Client: What surface does this minibinder cover on its target, the AdoMet activation domain-containing protein from Eubacteriales?

Consultant: It covers a largely helical patch of nonpolar side chains, bordered by polar groups and loops. The structures and outcomes here are all computed, so every ranking reflects a prediction rather than a measured affinity.

Client: The target sequence is: MELNVDEALRYLGIGGQAAESIRASVAAVADKLTAAIQPRYTYRMCSLQKTEAGFLLPEAELVLPGADAAKMLEQCDQAVLMACTLGTQFEALLRREQARDMSRAVILAACGSAWVEAGCDQVEQELARCLPNRYRTDRFSPGYGDLPLSLQPKICAALDTQRRLGLYVTESYLMNPSKSVTAIIGLSDWPQMARIRGCAYCSMRETCKLRVGGKHCGN

The starting binder, 66 residues long, is: MTEEEIEQAEDQAEEAELRKQNPEFFKQFDEAIEEFKGFPPEGQWEARKILVELLKKRMAWRERNQ

Predicted starting complex, target first:
């Protein structure tokens, strides 16, 4: 599992043209972060049933409403729910950096975003190894398109994230610890035609700098 | 107004309100932002957003640990 420094730079709003000094600073922070903290994750296979209200995941007592989820899942017969977090140890590290050097804390926050995404990529690598004959959609999250953010508590409950990861959802649907991701991945026996390409469909659209820099995630 | 222009205006209003409530933090904030002055305007904007989020986390943490 490797932290992508170019992704961290994009979280800082710096496209492909970072000064050498800032690139070196980001890489140094990334090295310290990855040596100190490993992303933790959990995931769960669920069935999919098409209903009038959307796609039902009976094991999770969860309905995925809306047109965007329907398009992603229309050829799928199962879905994976997943969560990934850097945990409270990252929160403590970030508070310590704020007290020492607020500009390094900015860099560390961007590195944290890239590092939690590396954890999500690791889940997908495990799924690929365990399910070599199944096709996966891109991962998508509450807040993607018309998929409501209010689904976060049900996803976390279905994954038992508080006990397994120390991850919980506030009354305003924010995740704590904050460097955390929930996502859904559709599974099918058919190649997926519906792919989330470009920033318009990404759950990190407002904070993701790949869109502004003209670069694309992992493609 | 575009979605991006609306978001920027909302972020600016939030920052202004937090500045009134947290003058000591914003002294450090302004000093930190000077280190990003040579970046493109977007990079300076993202640094501001990250710092605002750090403040909000600090406030929430203090409320839980009083």
């Amino acid at each position: 599992m490797e932290l992508n420094v170019d992704e961290a730079l994009r979280y800082l709003g710096i496209g492909g043209q970072a000064a050498e000094s800032i690139r070196a600073s980001v890489a140094a922070v990334a090295d310290k972060l990855t040596a100190a903290i490993q992303p933790r994750y959990t995931y769960r296979m669920c069935s999919l049933q098409k209903t009038e209200a959307g796609f039902l995941l009976p094991e999770a007592e969860l309905v995925l409403p809306g047109a965007d989820a329907a398009k992603m899942l229309e050829q799928c017969d199962q879905a994976v729910l997943m969560a990934c977090t850097l945990g409270t140890q990252f929160e403590a590290l970030l508070r310590r950096e704020q007290a020492r050097d607020m500009s390094r804390a900015v860099i560390l926050a961007a590195c944290g975003s890239a590092w939690v995404e590396a954890g999500c990529d690791q889940v997908e690598q495990e799924l690929a190894r365990c399910l070599p004959n199944r096709y996966r959609t891109d991962r998508f999250s509450p807040g993607y398109g018309d998929l409501p953010l209010s689904l976060q508590p049900k996803i976390c409950a279905a994954l038992d994230t508080q006990r397994r990861l120390g991850l919980y959802v506030t009354e305003s649907y924010l995740m704590n610890p904050s460097k955390s991701v929930t996502a859904i991945i559709g599974l099918s026996d058919w190649p997926q035609m519906a792919r989330i390409r470009g920033c318009a469909y990404c759950s990190m659209r407002e904070t993701c700098k790949l869109r502004v820099g003209g670069k694309h995630c992992g493609n | 107004m575009t979605e991006e222009e609306i978001e920027q205006a909302e972020d600016q209003a939030e920052e202004a309100e937090l500045r009134k409530q947290n003058p000591e933090f914003f002294k450090q904030f302004d000093e930190a932002i000077e280190e990003f002055k040579g970046f493109p305007p977007e990079g300076q904007w993202e640094a501001r957003k990250i710092l605002v989020e750090l403040l909000k986390k600090r406030m929430a943490w203090r409320e839980r640990n009083q």

Call the best design at each stage the incumbent. What does the binder replacement E42R do to binding?

Consultant: Nothing notable; predicted binding holds steady, and the start remains the incumbent. In binder helix 3, E42 only grazes target G13, while R42 grazes target G13 and N219. With so little contact, the charge reversal may have little to act on.

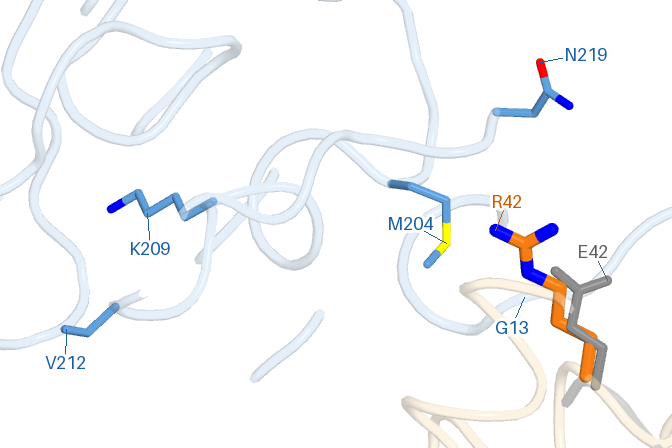
E42R near target G13, K209 and N219, with the old side chain gray, the new one orange and target residues blue. Throughout, dashed lines are the polar contacts of just the one model drawn; the discussion ignores those that don't recur across predictions.

Client: What consequence does F39D have for binding?

Consultant: Predicted binding becomes weaker, so F39 stays. This binder loop residue rests against target I14 and I22, and the aspartate variant has no reliable placement. A short, charged side chain is probably a poor substitute for a ring against those nonpolar residues.

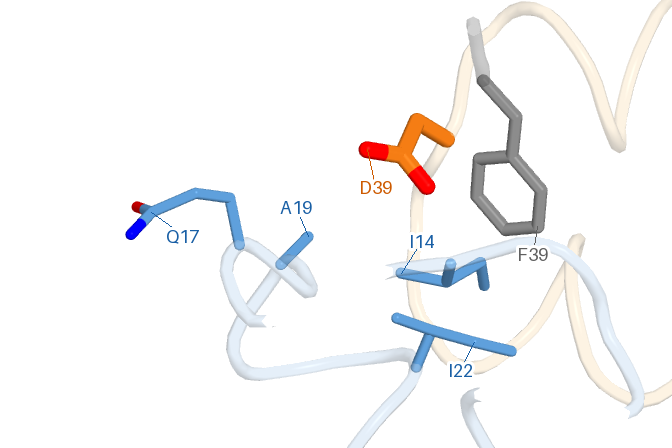
F39D overlaid on the incumbent's pose, near target I14 and I22.

Client: Would the variant with G43S and I50R be preferred over the incumbent?

Consultant: No, the incumbent is expected to bind better and stays. In binder helix 3, G43 brushes target L12 and G13, and I50 sits against target V106. The variant finds no convincing fit. Burying arginine against valine could be costly, and serine could crowd the target loop, but their effects cannot be separated.

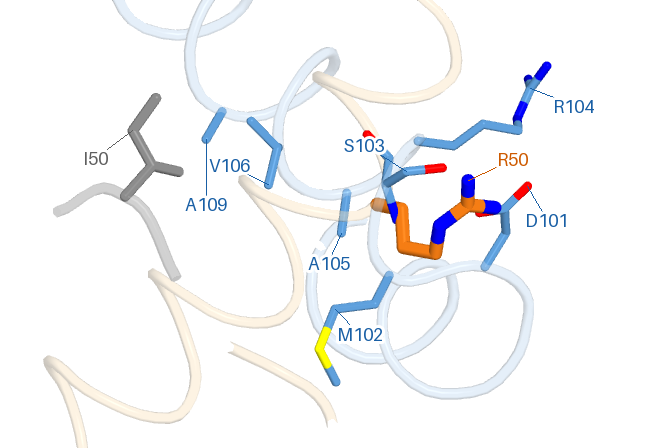
I50R overlaid on the incumbent's pose, near target M102, V106 and A109.

Client: Where does the variant with G43K and E46K stand relative to the incumbent?

Consultant: Behind it in predicted binding, so neither replacement is kept. Binder E46 lies against target L12 and G13, which binder G43 only skims. With both lysines in helix 3, the binding arrangement is uncertain. Added bulk or positive charge may be unwelcome here, though neither lysine is tested alone.

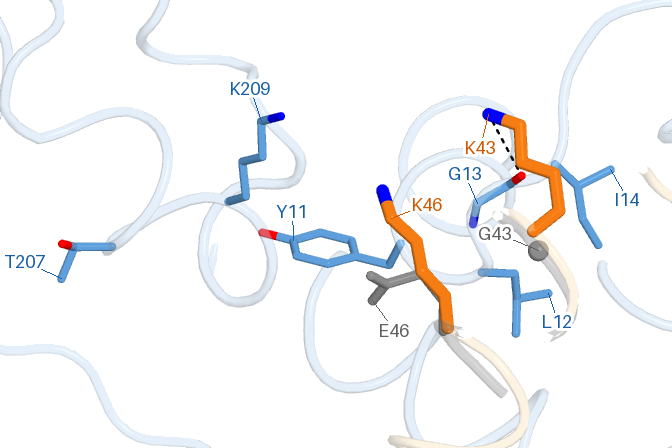
G43K and E46K near target L12, G13 and K209.

Client: Up, down or flat: how does L54F affect binding?

Consultant: Up, by a large predicted margin, making this the incumbent. In binder helix 3, L54 contacts target L94, Q98 and A105. F54 keeps those and adds target M102, V106 and A109, suggesting that the ring fills this mostly nonpolar patch more completely.

The binder also shifts. Its R58 gains a hydrogen bond to target Q98, while its W61 leaves target R95. Binder E35 loses a hydrogen bond to target S103 but escapes the like charge of target D101.

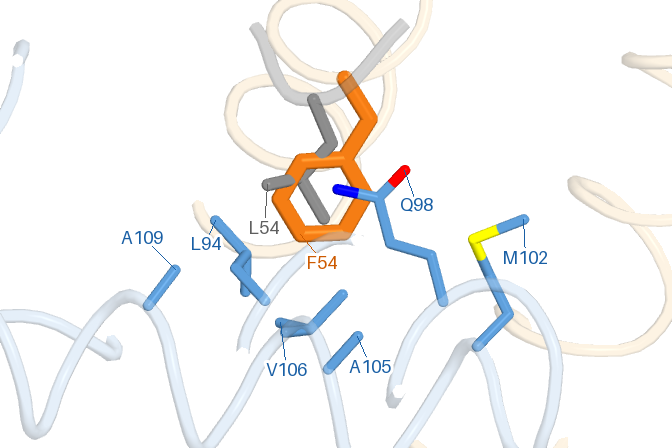
L54F among target L94, Q98, M102, A105, V106 and A109.

Client: What does R58L do to binding?

Consultant: It greatly weakens predicted binding, so R58 stays. Leucine's side chain cannot make the hydrogen bond from binder helix 3 to target Q98, and the variant has no dependable pose. That bond may help secure the shifted arrangement.

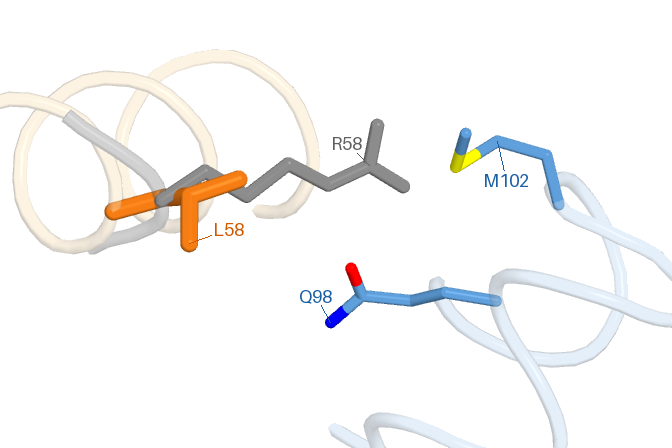
R58L overlaid on the incumbent's pose, near target Q98 and M102.

Client: What consequence do F36L and R58W have together?

Consultant: Modelled binding becomes much weaker, and the pair is dropped. F36, in binder helix 2, contacts target S103 and V106, while binder R58 bonds to target Q98. The variant cannot be placed reliably. Losing arginine could be enough to explain that, given R58L, so this says little about F36L itself.

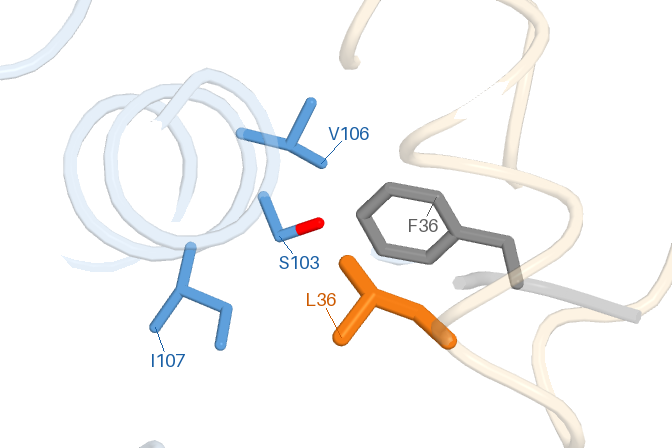
F36L near target S103, V106 and I107.

Client: Would the K49E variant be preferred over the incumbent?

Consultant: No, the incumbent is predicted to bind far better and keeps K49. Neither lysine nor glutamate holds a steady target contact from this spot in binder helix 3. Yet the pose moves, and binder R58 loses its hydrogen bond to target Q98. A longer-range charge effect is possible, but the local contacts do not explain the movement.

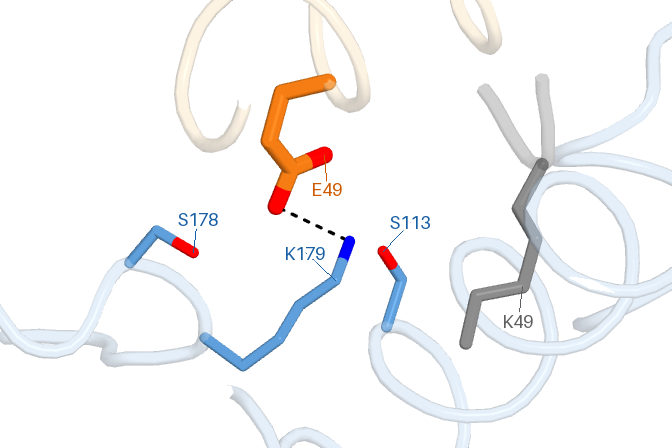
K49E near target S113, S178 and K179, with the incumbent overlaid on the new pose.

Client: Where does R58M stand relative to the incumbent?

Consultant: Far behind in computed binding, so the incumbent holds. Methionine is long and flexible but lacks the charged, hydrogen-donating tip that binder R58 offers target Q98. No trustworthy pose emerges, which suggests that length alone is insufficient.

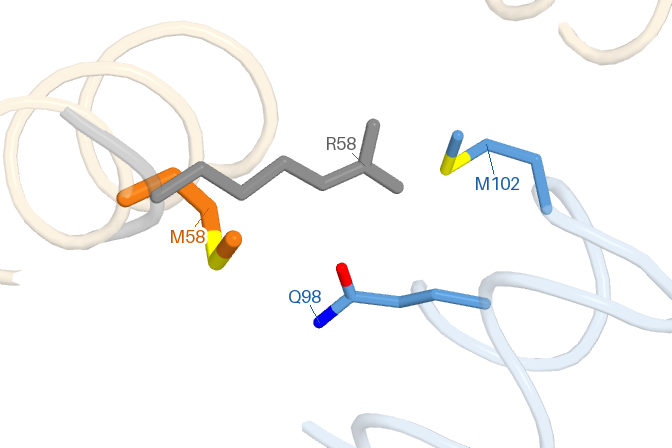
R58M overlaid on the incumbent's pose, near target Q98 and M102.

Client: Up, down or flat: how does R58N affect binding?

Consultant: Sharply down in the prediction, and R58 is again retained. Asparagine can donate hydrogen bonds, but it is neutral and much shorter, and the variant has no clear placement. Engaging target Q98 from here probably takes both reach and a suitable polar tip.

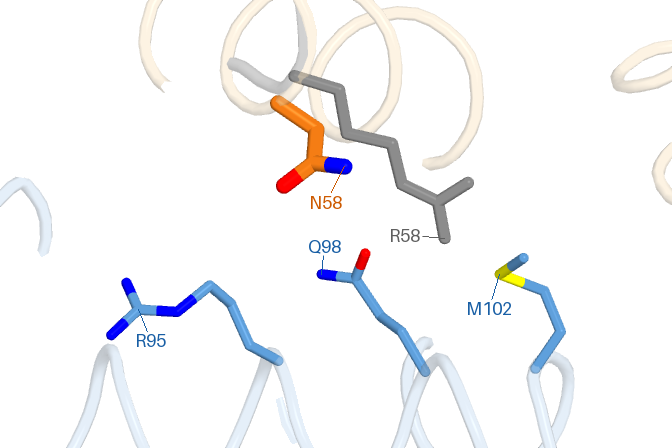
R58N overlaid on the incumbent's pose, near target R95, Q98 and M102.

Client: What does E42R do to binding now that the incumbent carries F54?

Consultant: It strengthens predicted binding and joins the incumbent. Where binder E42 only brushes target G13, R42 settles against it. Glycine leaves its backbone accessible, and the longer side chain may lie along it. The same replacement is neutral in the starting design, so its value appears to depend on L54F, perhaps through the shifted pose.

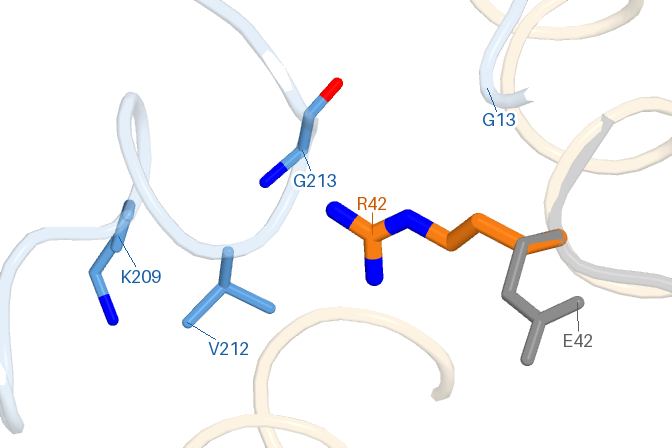
E42R near target G13, K209, V212 and G213.

Client: What consequence does F54W have for binding?

Consultant: Binding is expected to become far weaker, so F54 stays. The binder's phenyl ring nestles among target L94, Q98, A105, V106 and A109, whereas the tryptophan variant lacks a credible fit. This suggests a size limit, with leucine underfilling the space and tryptophan too bulky or awkwardly shaped.

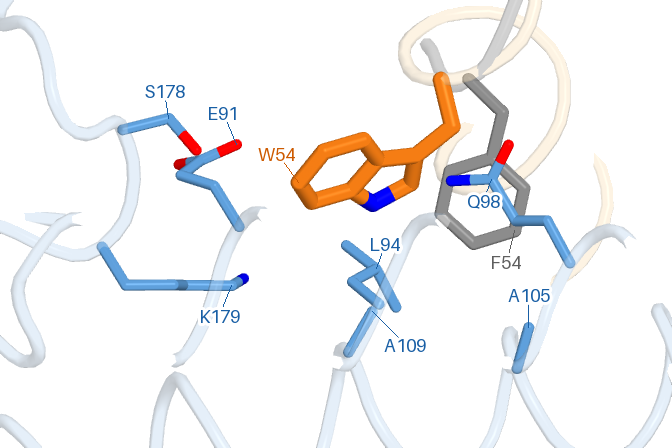
F54W overlaid on the incumbent's pose, near target L94, Q98, A105 and A109.

Client: Would the variant with R42D and K57Y be preferred over the incumbent?

Consultant: No; neither is predicted to bind better, so R42 and K57 remain. Binder D42 makes only glancing contact with target G13. In binder helix 3, K57 forms a salt bridge with target E91 and a hydrogen bond to target S178. Y57 instead leans on target L174, M175 and S178 and hydrogen-bonds to the backbone of that methionine.

Binder F54 also picks up target M102, and binder R64 meets target Y168. The gains may offset the losses, but neither replacement's share is isolated.

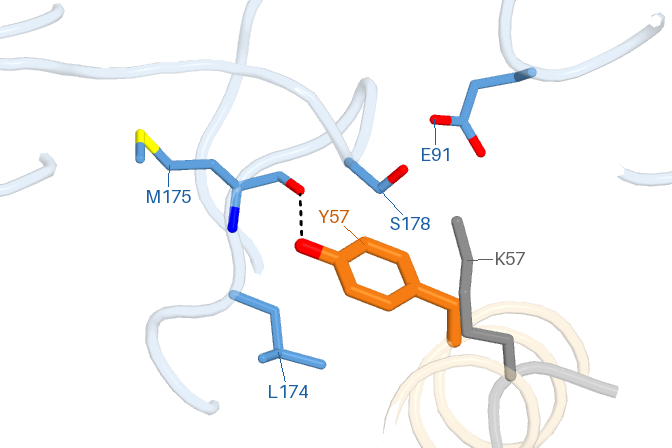
K57Y near target E91, L174, M175 and S178.

Client: Where does L51V stand relative to the incumbent?

Consultant: Far behind in predicted binding, and it is not kept. L51, in binder helix 3, presses against target M102 and V106; with valine, the pose is unresolved. Valine is still nonpolar, but it is shorter and less suited to helices, so it may leave a gap or unsettle the backbone.

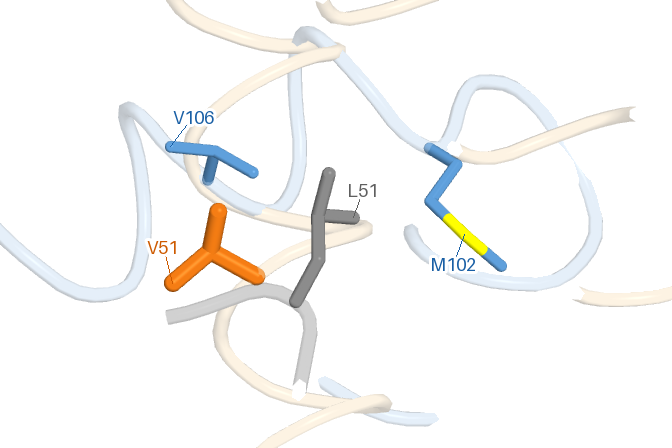
L51V overlaid on the incumbent's pose, near target M102 and V106.

Client: Up, down or flat: how does R42K affect binding?

Consultant: Down, by a large computed margin, so R42 stays. Binder R42 lies against target G13, while the lysine variant has no reliable pose despite the same charge. Positive charge alone seems insufficient. The contacts do not explain so large a drop, since designs with glutamate or aspartate here still dock.

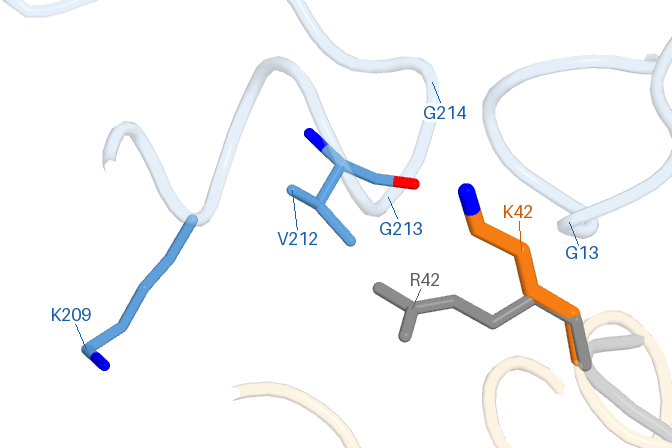
R42K overlaid on the incumbent's pose, near target G13, K209 and V212.

Client: What do F36L and E46M together do to binding?

Consultant: They strengthen predicted binding, and both enter the incumbent. Binder L36 keeps the contacts with target S103 and V106, and binder M46 keeps those with target L12 and G13. Binder F39 gains target I107, and binder E35 regains its hydrogen bond to target S103, along with its closeness to negatively charged target D101.

Methionine may suit the target leucine better than glutamate does, and the smaller L36 may let its neighbors settle, but the credit belongs to the pair.

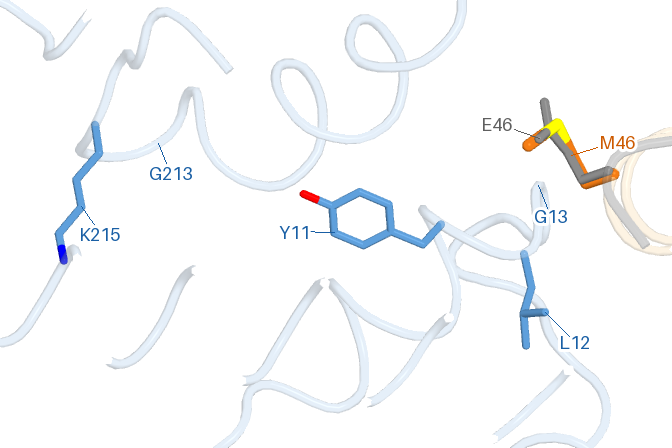
E46M near target Y11, L12 and G13.

Client: What consequence do G38N and L51F have for binding?

Consultant: Predicted binding becomes much weaker, so the incumbent stands. In the binder loop, N38 just grazes target I22, as G38 does. Binder F51 keeps leucine's partners, target M102 and V106. Elsewhere, binder P40 gains target A18, but binder L36 loses target V106 and binder F39 loses target L12. The larger ring may displace its neighbors, or losing glycine may reshape the loop; either could be responsible.

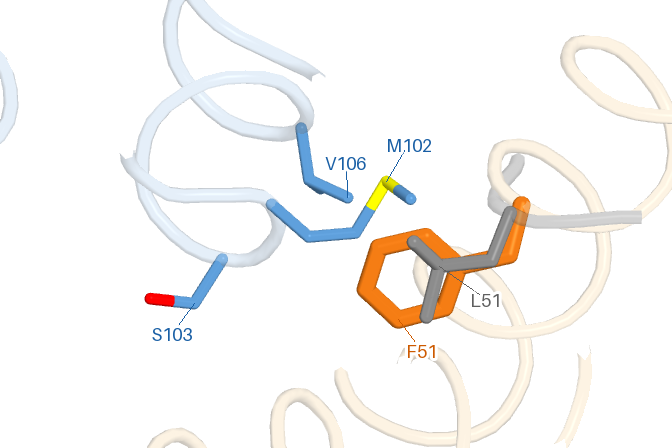
L51F near target M102, S103 and V106.

Client: Which design ranks best overall?

Consultant: The one carrying F36L, E42R, E46M and L54F. It is predicted to bind far better than the start, with a confidently modelled interface. Its sequence is: MTEEEIEQAEDQAEEAELRKQNPEFFKQFDEAIEELKGFPPRGQWMARKILVEFLKKRMAWRERNQ

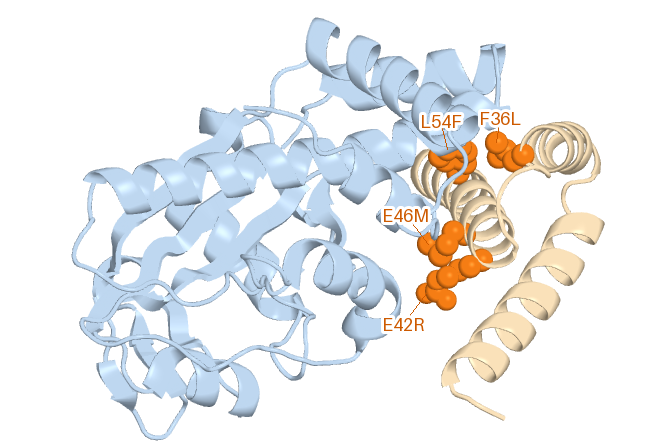
The final complex, with the target pale blue, the binder pale orange and the side chains that differ from the start as orange spheres.

Client: What does this target want from a binder?

Consultant: The predictions favor a closely fitted nonpolar core around target M102 and V106. On the binder, that means phenylalanine at 54 and leucine at 51, with I50 alongside. They also favor binder F39 against target I14 and I22, and binder L36 and M46 as a pair.

At the rim, with F54 in place, they favor arginine at binder 58 to reach target Q98 and at binder 42 to lie against target G13. Binder 57 looks more flexible, accepting lysine for polar contacts or, together with R42D, tyrosine for packing.

Among binder replacements, they disfavor aspartate at 39, valine at 51, tryptophan at 54, lysine at 42, glutamate at 49, and leucine, methionine or asparagine at 58. They also count against G43S with I50R, G43K with E46K, F36L with R58W, and G38N with L51F. Even a replacement that preserves charge or nonpolar character can cost much of the predicted binding, so length and shape need as much care as chemistry.